# Design review: a nanobody against a DALR anticodon binding domain

The binder covered a largely helical surface of the DALR anticodon binding domain-containing protein from Dreissena polymorpha, where aromatic and small side chains lay among charged ones. The target sequence may represent one domain of that protein.

Target: MYNCARLATLFEHFQQAVLDGTYPDLPELEEVDFSMLKEEQEWELLFAYVATFPDLVKQTVEDFITAGSVAVSINTHKVCQMLGTLCRCLSSYYSRFHILGESRDHLYPQMFARLYLLKAVHQVMVNSLHLLGITPQNQL

Starting nanobody (VHH): QVQLQESGGGLVQAGGSLRLSCAVSGIILEYGARYWYRQAPGKQRELVAIIAYNGLSGYADSAKGRFTISRDNTKNTVYLQMDNLKPEDTAVYYCNARDGDEHYWGQGTQVTVSS

Predicted complex (target, then binder):
């Protein structure tokens, strides 16, 4: 929850800076150079959490349909564990790097790649909280 | 307690191949990514490859096309297949797992590529 609010605030700050003329607007996703994500924490966010999330969701839904309430508790635990480690990784990354940096043309490609990565991370966190909210009991 | 143990290093002629293994034991998130790093004498440790739980992998430019990372989640083991080895690949190779700021490292395995 805290990290979700932090990311939402980041995106609001970026949008305000675009309106103020400080930054150009985000380019289309296919125009972004994701090779600008060189930091180890960025690779972890992308590969450990963003890229694998669809498989986690699929597993959660399949177990929910097949095995009943006990399987639901087990899958909720995995989502909680994943969300916990994701939050720790994001906090480490956010404390070490400025996402919204100086307004210089050569710095924008990295900023854009980071913003899109963090939008995906934010979506994973939102979807995870939604999955936890559909458990039959308040087991958060 | 998380423990990582690398094996499979050795001396090989340029153009040769080696396969490194990393056995991971202890309590760590199974859905976490696993990493291979290397450190040549006098150089900074550098990331070589990353693999996600579902097998999606990424490589540093120096490794692309020659190295393949893989994992066997039932054995909790990570592999690095290194083909067409070059003298500049000479380094100590480390596997790594993470939880936030916590980094878990093995002791490393020496790879030496002679010209």
């Amino acid at each position: 929850m805290y990290n979700c609010a932090r990311l939402a605030t980041l995106f609001e700050h970026f949008q305000q800076a675009v309106l103020d003329g400080t930054y150009p607007d985000l380019p289309e996703l296919e125009e972004v150079d994701f090779s600008m994500l060189k930091e180890e924490q960025e690779w972890e966010l992308l590969f450990a959490y963003v890229a694998t999330f669809p498989d986690l969701v699929k597993q959660t839904v399949e177990d929910f349909i097949t095995a009943g309430s006990v399987a639901v508790s087990i899958n909720t635990h995995k989502v909680c564990q994943m969300l916990g480690t994701l939050c720790r990784c994001l906090s480490s990354y956010y404390s070490r790097f400025h996402i919204l940096g100086e307004s210089r043309d050569h710095l924008y490609p990295q900023m854009f790649a980071r913003l899109y990565l963090l939008k995906a991370v934010h979506q994973v966190m939102v979807n995870s909280l939604h999955l936890l909210g559909i458990t039959p009991q308040n087991q958060l | 307690q998380v423990q990582l143990q690398e094996s499979g290093g050795g001396l090989v002629q340029a153009g040769g191949s080696l396969r490194l293994s990393c056995a991971v034991s202890g309590i760590i998130l199974e859905y976490g990514a696993r990493y291979w790093y290397r450190q040549a004498p006098g150089k900074q440790r550098e990331l070589v490859a990353i693999i996600a739980y579902n097998g999606l992998s990424g490589y540093a430019d120096s490794a692309k096309g020659r190295f393949t990372i893989s994992r066997d989640n039932t054995k909790n083991t990570v592999y690095l297949q290194m083909d067409n080895l070059k003298p500049e690949d000479t380094a100590v190779y480390y596997c790594n797992a993470r939880d936030g700021d916590e980094h878990y490292w093995g002791q490393g395995t020496q790879v030496t590529v002679s010209s």

All structures and outcomes here came from computational prediction, and none from an assay. Residues are numbered sequentially along each chain, without an antibody numbering scheme. Each variant was built on and compared with the incumbent, the best design up to that point. Edited residues always belong to the binder.

## 1. G58->N

G58, in CDR2, only grazed target W43 and F47. The G58->N variant was predicted to be a stronger binder than the starting design and became the incumbent. N58 rested against both rings, and the binder's L47 gained contact with target E40. A modest side chain plausibly filled space that glycine had left open.

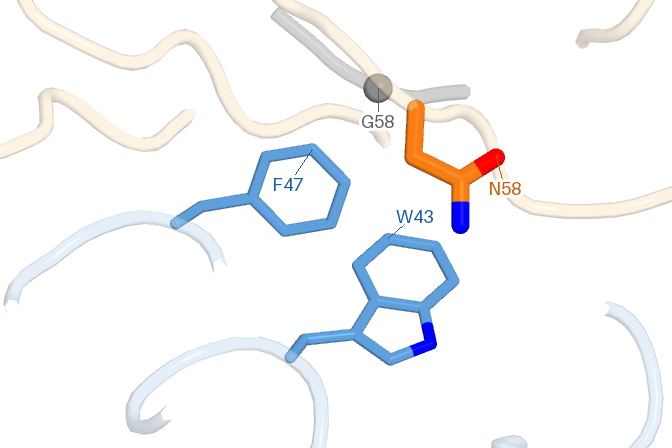
G58->N beside target W43 and F47, with the old side chain gray, the new one orange and target residues blue. Only one of the repeated predictions is pictured each time, with dashes for its possible hydrogen bonds; the text follows the consensus of the predictions, so the two can differ.

## 2. Y59->H

Y59, also in CDR2, brushed target W43. In the modelled complex, the Y59->H variant bound about as favorably as the incumbent, which stayed. Histidine was equally peripheral, so exchanging rings probably mattered little.

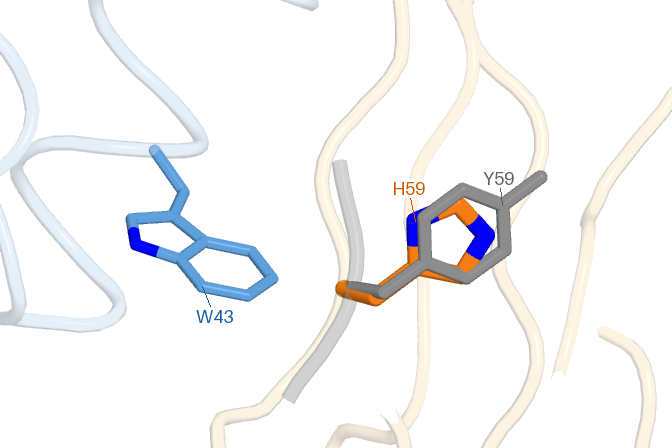
Y59->H beside target W43.

## 3. L29->N/A52->L

L29, in CDR1, had no consistent target contact in the incumbent, while A52, in CDR2, sat against target F47. Predicted binding dropped sharply with these edits, and both were discarded. The variant could not be placed reliably on the target. Leucine may have crowded F47, but neither edit was tested alone.

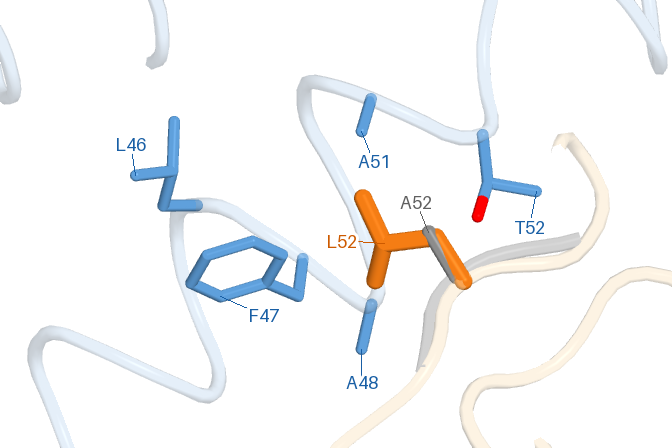
A52->L, overlaid on the earlier design's pose, with target L46, F47, A48, A51 and T52.

## 4. Y31->H

Y31, in CDR1, hydrogen-bonded through its backbone to target T52, and both leaned on and hydrogen-bonded to target Q59. With Y31->H installed, the design was predicted to be an inferior binder and was dropped. No dependable binding geometry emerged. The smaller, more polar ring may have offered too little nonpolar surface.

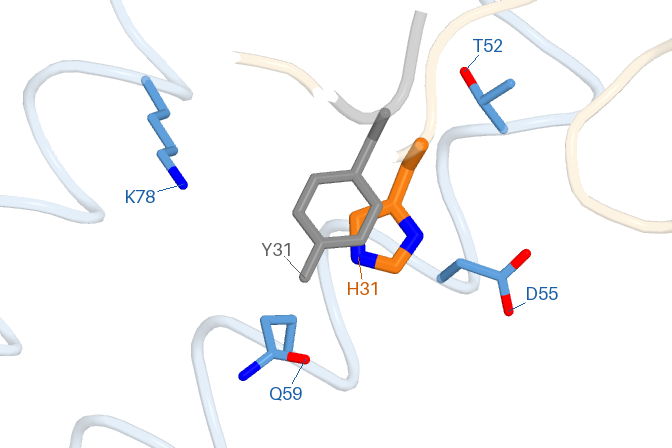
Y31->H among target T52, D55, Q59 and K78.

## 5. N54->R/L56->I

In CDR2, N54 lightly touched target A51 and D55, and L56 lay against target F47. The complex bearing both edits was predicted to be far looser, so the incumbent stood. Its arrangement was uncertain. Arginine's bulk or isoleucine's branching near the backbone could have disturbed the fit, and the pair could not be separated.

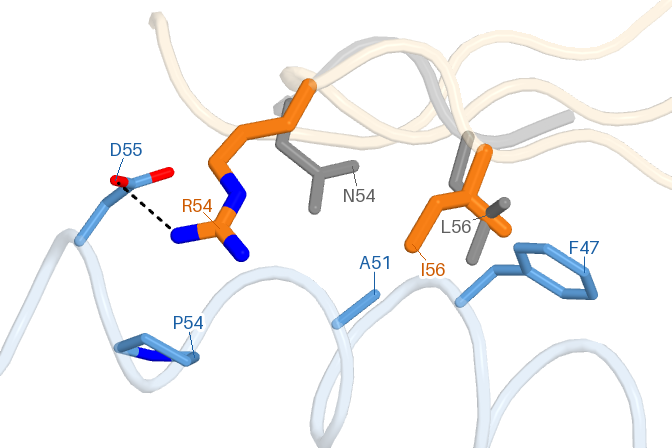
N54->R/L56->I with target F47, A51, P54 and D55.

## 6. N58->R

N58 rested on target W43 and F47. With N58->R, the binder appeared in the model to bind less tightly, and asparagine was retained. Arginine kept both ring contacts and added hydrogen bonds to the backbone of target S35 and L37. The contacts did not explain the decline, though confining a long, charged side chain can be costly.

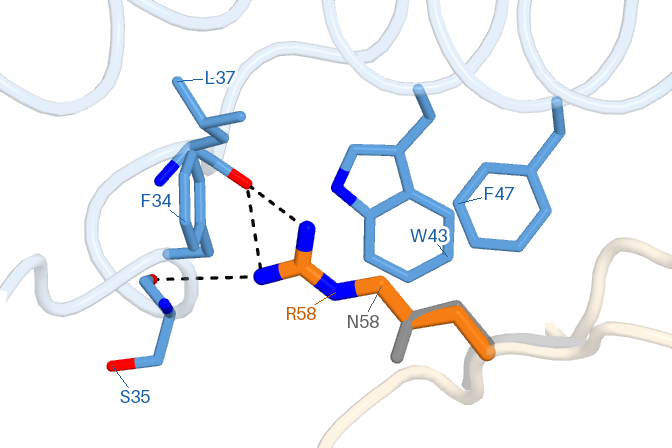
N58->R with target F34, S35, L37, W43 and F47.

## 7. Y31->L

Y31 still engaged target T52 and Q59. The Y31->L variant was predicted to be a stronger binder and became the incumbent. Leucine settled against target D55 and L56, and the binder's D99 gained a hydrogen bond to target Q81. Together with the histidine result, this suggested that nonpolar fit mattered more here than a ring or side-chain hydrogen bonding.

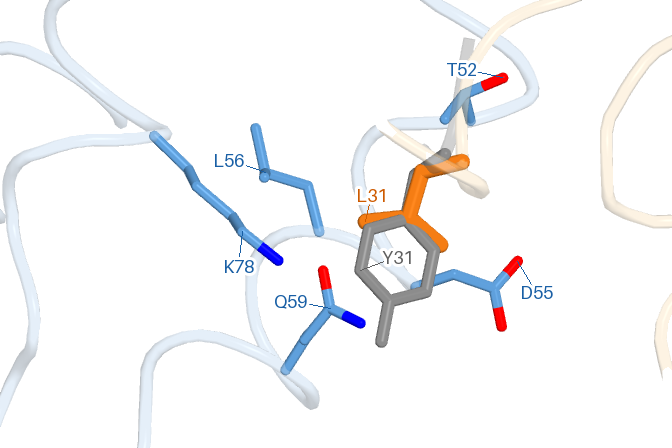
Y31->L among target T52, D55, L56, Q59 and K78.

## 8. S57->R/D101->T

S57, in CDR2, skimmed target F47, while D101, in CDR3, lay against target R88 and formed a salt bridge with it. In the modelled complex, this variant bound far less favorably and was set aside. It had no trustworthy placement. Threonine could not keep the salt bridge and arginine added bulk near F47, but the cause was not isolated.

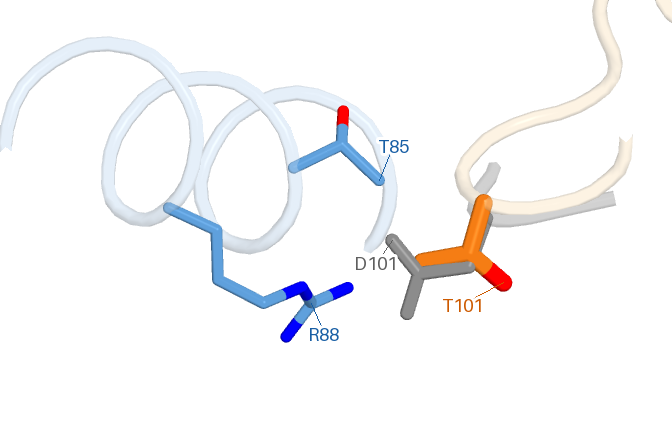
D101->T beside target T85 and R88.

## 9. L31->N/L56->K

The binder's L31 touched target D55 and L56, and its own L56 touched target F47. Given these edits, predicted binding fell steeply, and both leucines were kept. The model found no convincing way to seat the variant. Making both hydrophobic contacts polar was a plausible cause, although either edit might have dominated.

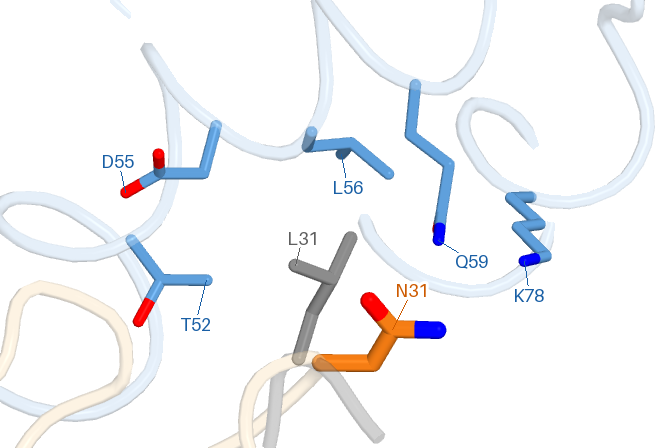
L31->N, overlaid on the earlier design's pose, with target T52, D55, L56, Q59 and K78.

## 10. Y59->M/D101->Y

Y59 remained at the fringe of target W43, and D101 held its salt bridge to target R88. With both edits installed, the design was predicted to be a superior binder and became the incumbent. M59 stayed marginal, Y101 lay across target T85 and R88, and the binder's D99 lost its hydrogen bond to target Q81. The R88 salt bridge was thus dispensable, but neither edit could be credited alone.

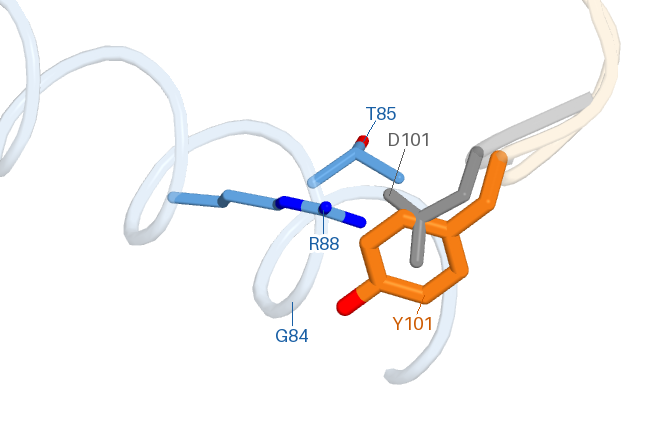
D101->Y with target G84, T85 and R88.

## 11. L29->W/S57->G

L29 still lacked a stable partner, and S57 made only glancing contact with target F47. The complex bearing these edits was predicted to be tighter, and both were carried forward. W29 leaned on target K78, while G57 remained peripheral. The binder's E30 gained a hydrogen bond to target Q59 and its D99 a salt bridge to target K78, while its A52 lost contact with F47. Tryptophan may have covered lysine's nonpolar stem, or glycine may have relaxed CDR2.

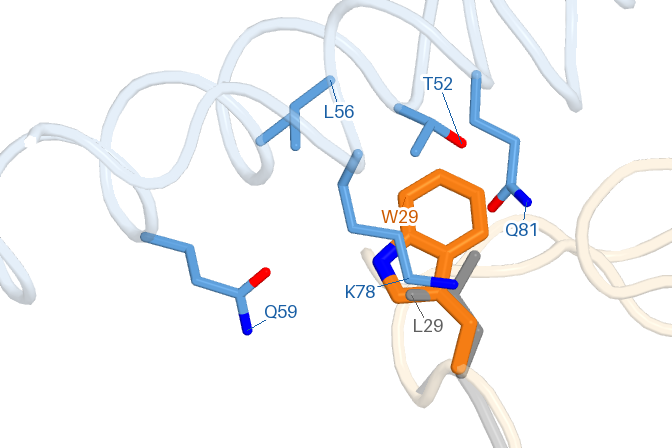
L29->W with target T52, L56, Q59, K78 and Q81.

## 12. Y101->G

Y101 lay across target T85 and R88. With Y101->G, the binder appeared in the model to bind about as tightly, and the incumbent kept its tyrosine. Glycine only brushed T85, so the ring seemed to contribute little. The gain in variant 10 may instead have come from removing aspartate or introducing M59.

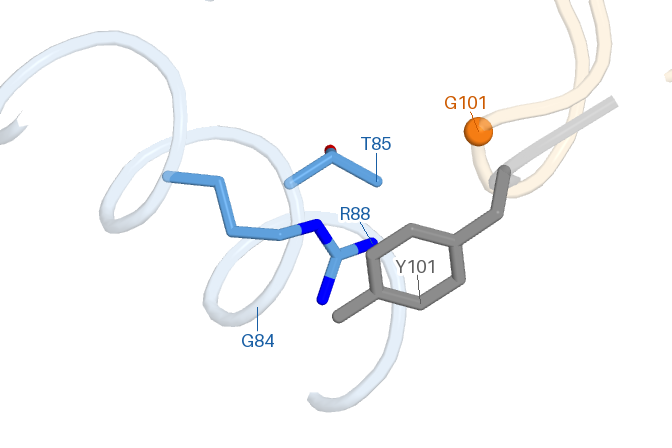
Y101->G with target G84, T85 and R88.

## 13. A33->M

A33, in CDR1, sat against target A48. The A33->M variant was predicted to be a weaker binder and was not kept. Methionine reached target F47 as well as A48, but the binder's framework Y37 lost its hydrogen bond to target E40. The longer side chain probably nudged the surfaces out of alignment.

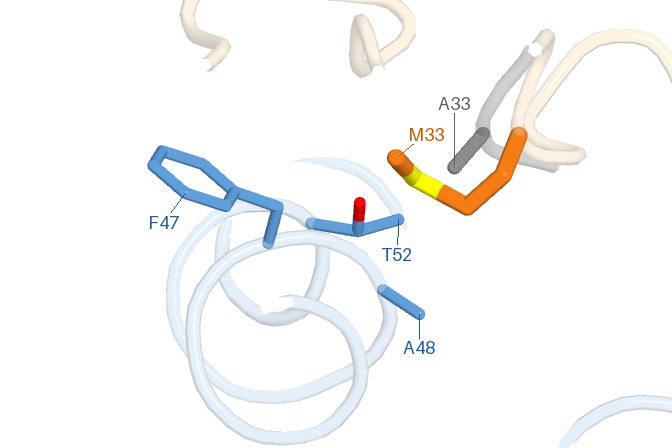
A33->M with target F47, A48 and T52.

## 14. N54->F

N54 now hydrogen-bonded to the backbone of target A51. In the modelled complex, the N54->F variant bound far less favorably and was discarded. Phenylalanine lost that bond and pressed against target T52, D55 and L56. The binder's W29 gained target Q81, M82 and T85, but its E30 lost Q59, its L31 lost D55 and its L47 lost E40. Such widespread change suggested that bulk here displaced the binder, consistent with the arginine in variant 5.

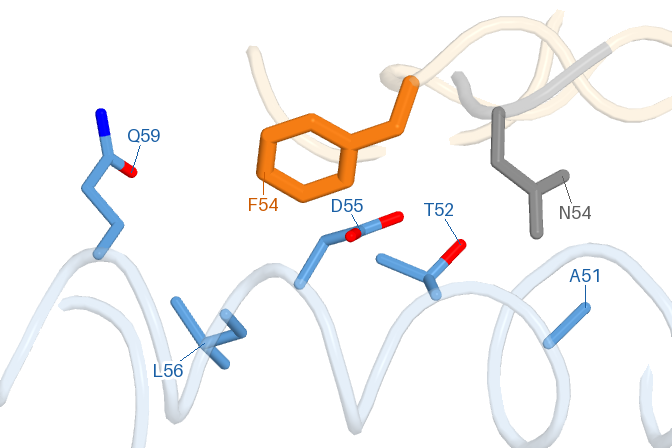
N54->F with target A51, T52, D55, L56 and Q59.

## 15. A33->S

A33 again started against target A48. Given A33->S, predicted binding stayed about level, and alanine remained. Serine preserved the contact. Set beside methionine, it suggested that small size mattered more than polarity here.

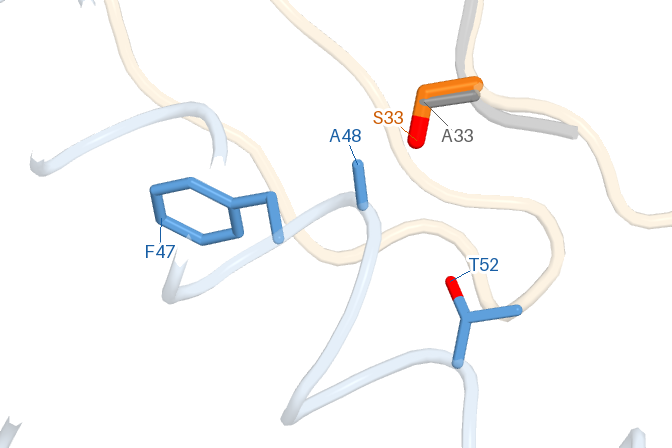
A33->S with target F47, A48 and T52.

## 16. N58->G

N58 still rested on target W43 and F47. With N58->G installed, the design was predicted to be a roughly equivalent binder, leaving the incumbent unchanged. Glycine only grazed the rings, while the binder's Y101 gained contact with target G84. Asparagine's advantage in variant 1 therefore seemed to depend on context, perhaps fading as other contacts developed.

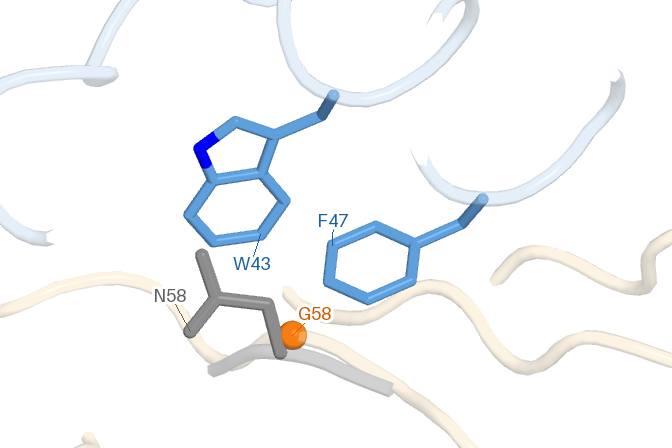
N58->G beside target W43 and F47.

## The best design

Variant 11 was the best overall, carrying L29->W/Y31->L/S57->G/G58->N/Y59->M/D101->Y. It was predicted to bind far better than the starting design, and its interface was modelled with confidence.

Final sequence: QVQLQESGGGLVQAGGSLRLSCAVSGIIWELGARYWYRQAPGKQRELVAIIAYNGLGNMADSAKGRFTISRDNTKNTVYLQMDNLKPEDTAVYYCNARDGYEHYWGQGTQVTVSS

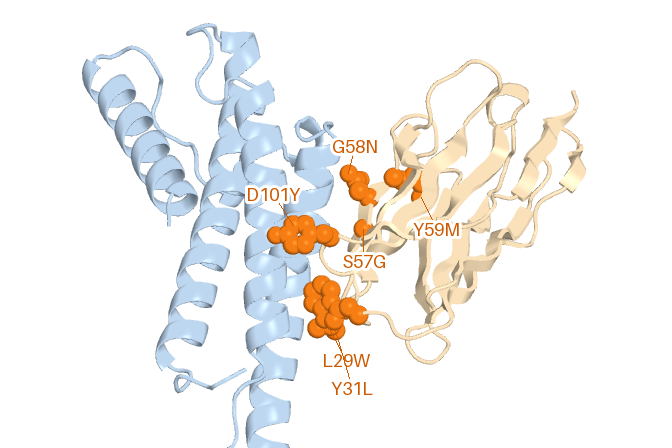
The final complex, with the target pale blue, the binder pale orange and side chains that differ from the start as orange spheres.

## What this target wants

The predictions favored nonpolar cover for target W43 and F47, supplied by the binder's L47, I50 and L56, with N58 alongside. They favored leucine over tyrosine or histidine at binder position 31, against target D55 and L56. Position 33 suited a small residue facing target A48, and position 54 suited asparagine, bonded to the backbone of target A51. W29 against target K78 was favored together with G57.

Polar contacts completed the modelled interface: binder Y37 with target E40, E30 with Q59, and salt bridges from binder D61, R98 and D99 to target K38, E44 and K78, respectively. These binder residues were never edited, so their individual worth remained unknown. Positions 59 and 101 looked tolerant, and target R88 needed no acidic partner.

The predictions disfavored bulk at binder positions 33 and 54 and arginine at 58. Leucine at 52, arginine at 57 and isoleucine or lysine at 56 were suspect, but appeared only in paired edits. Added contacts alone were a poor guide, since several larger side chains touched more of the target while predicted binding fell.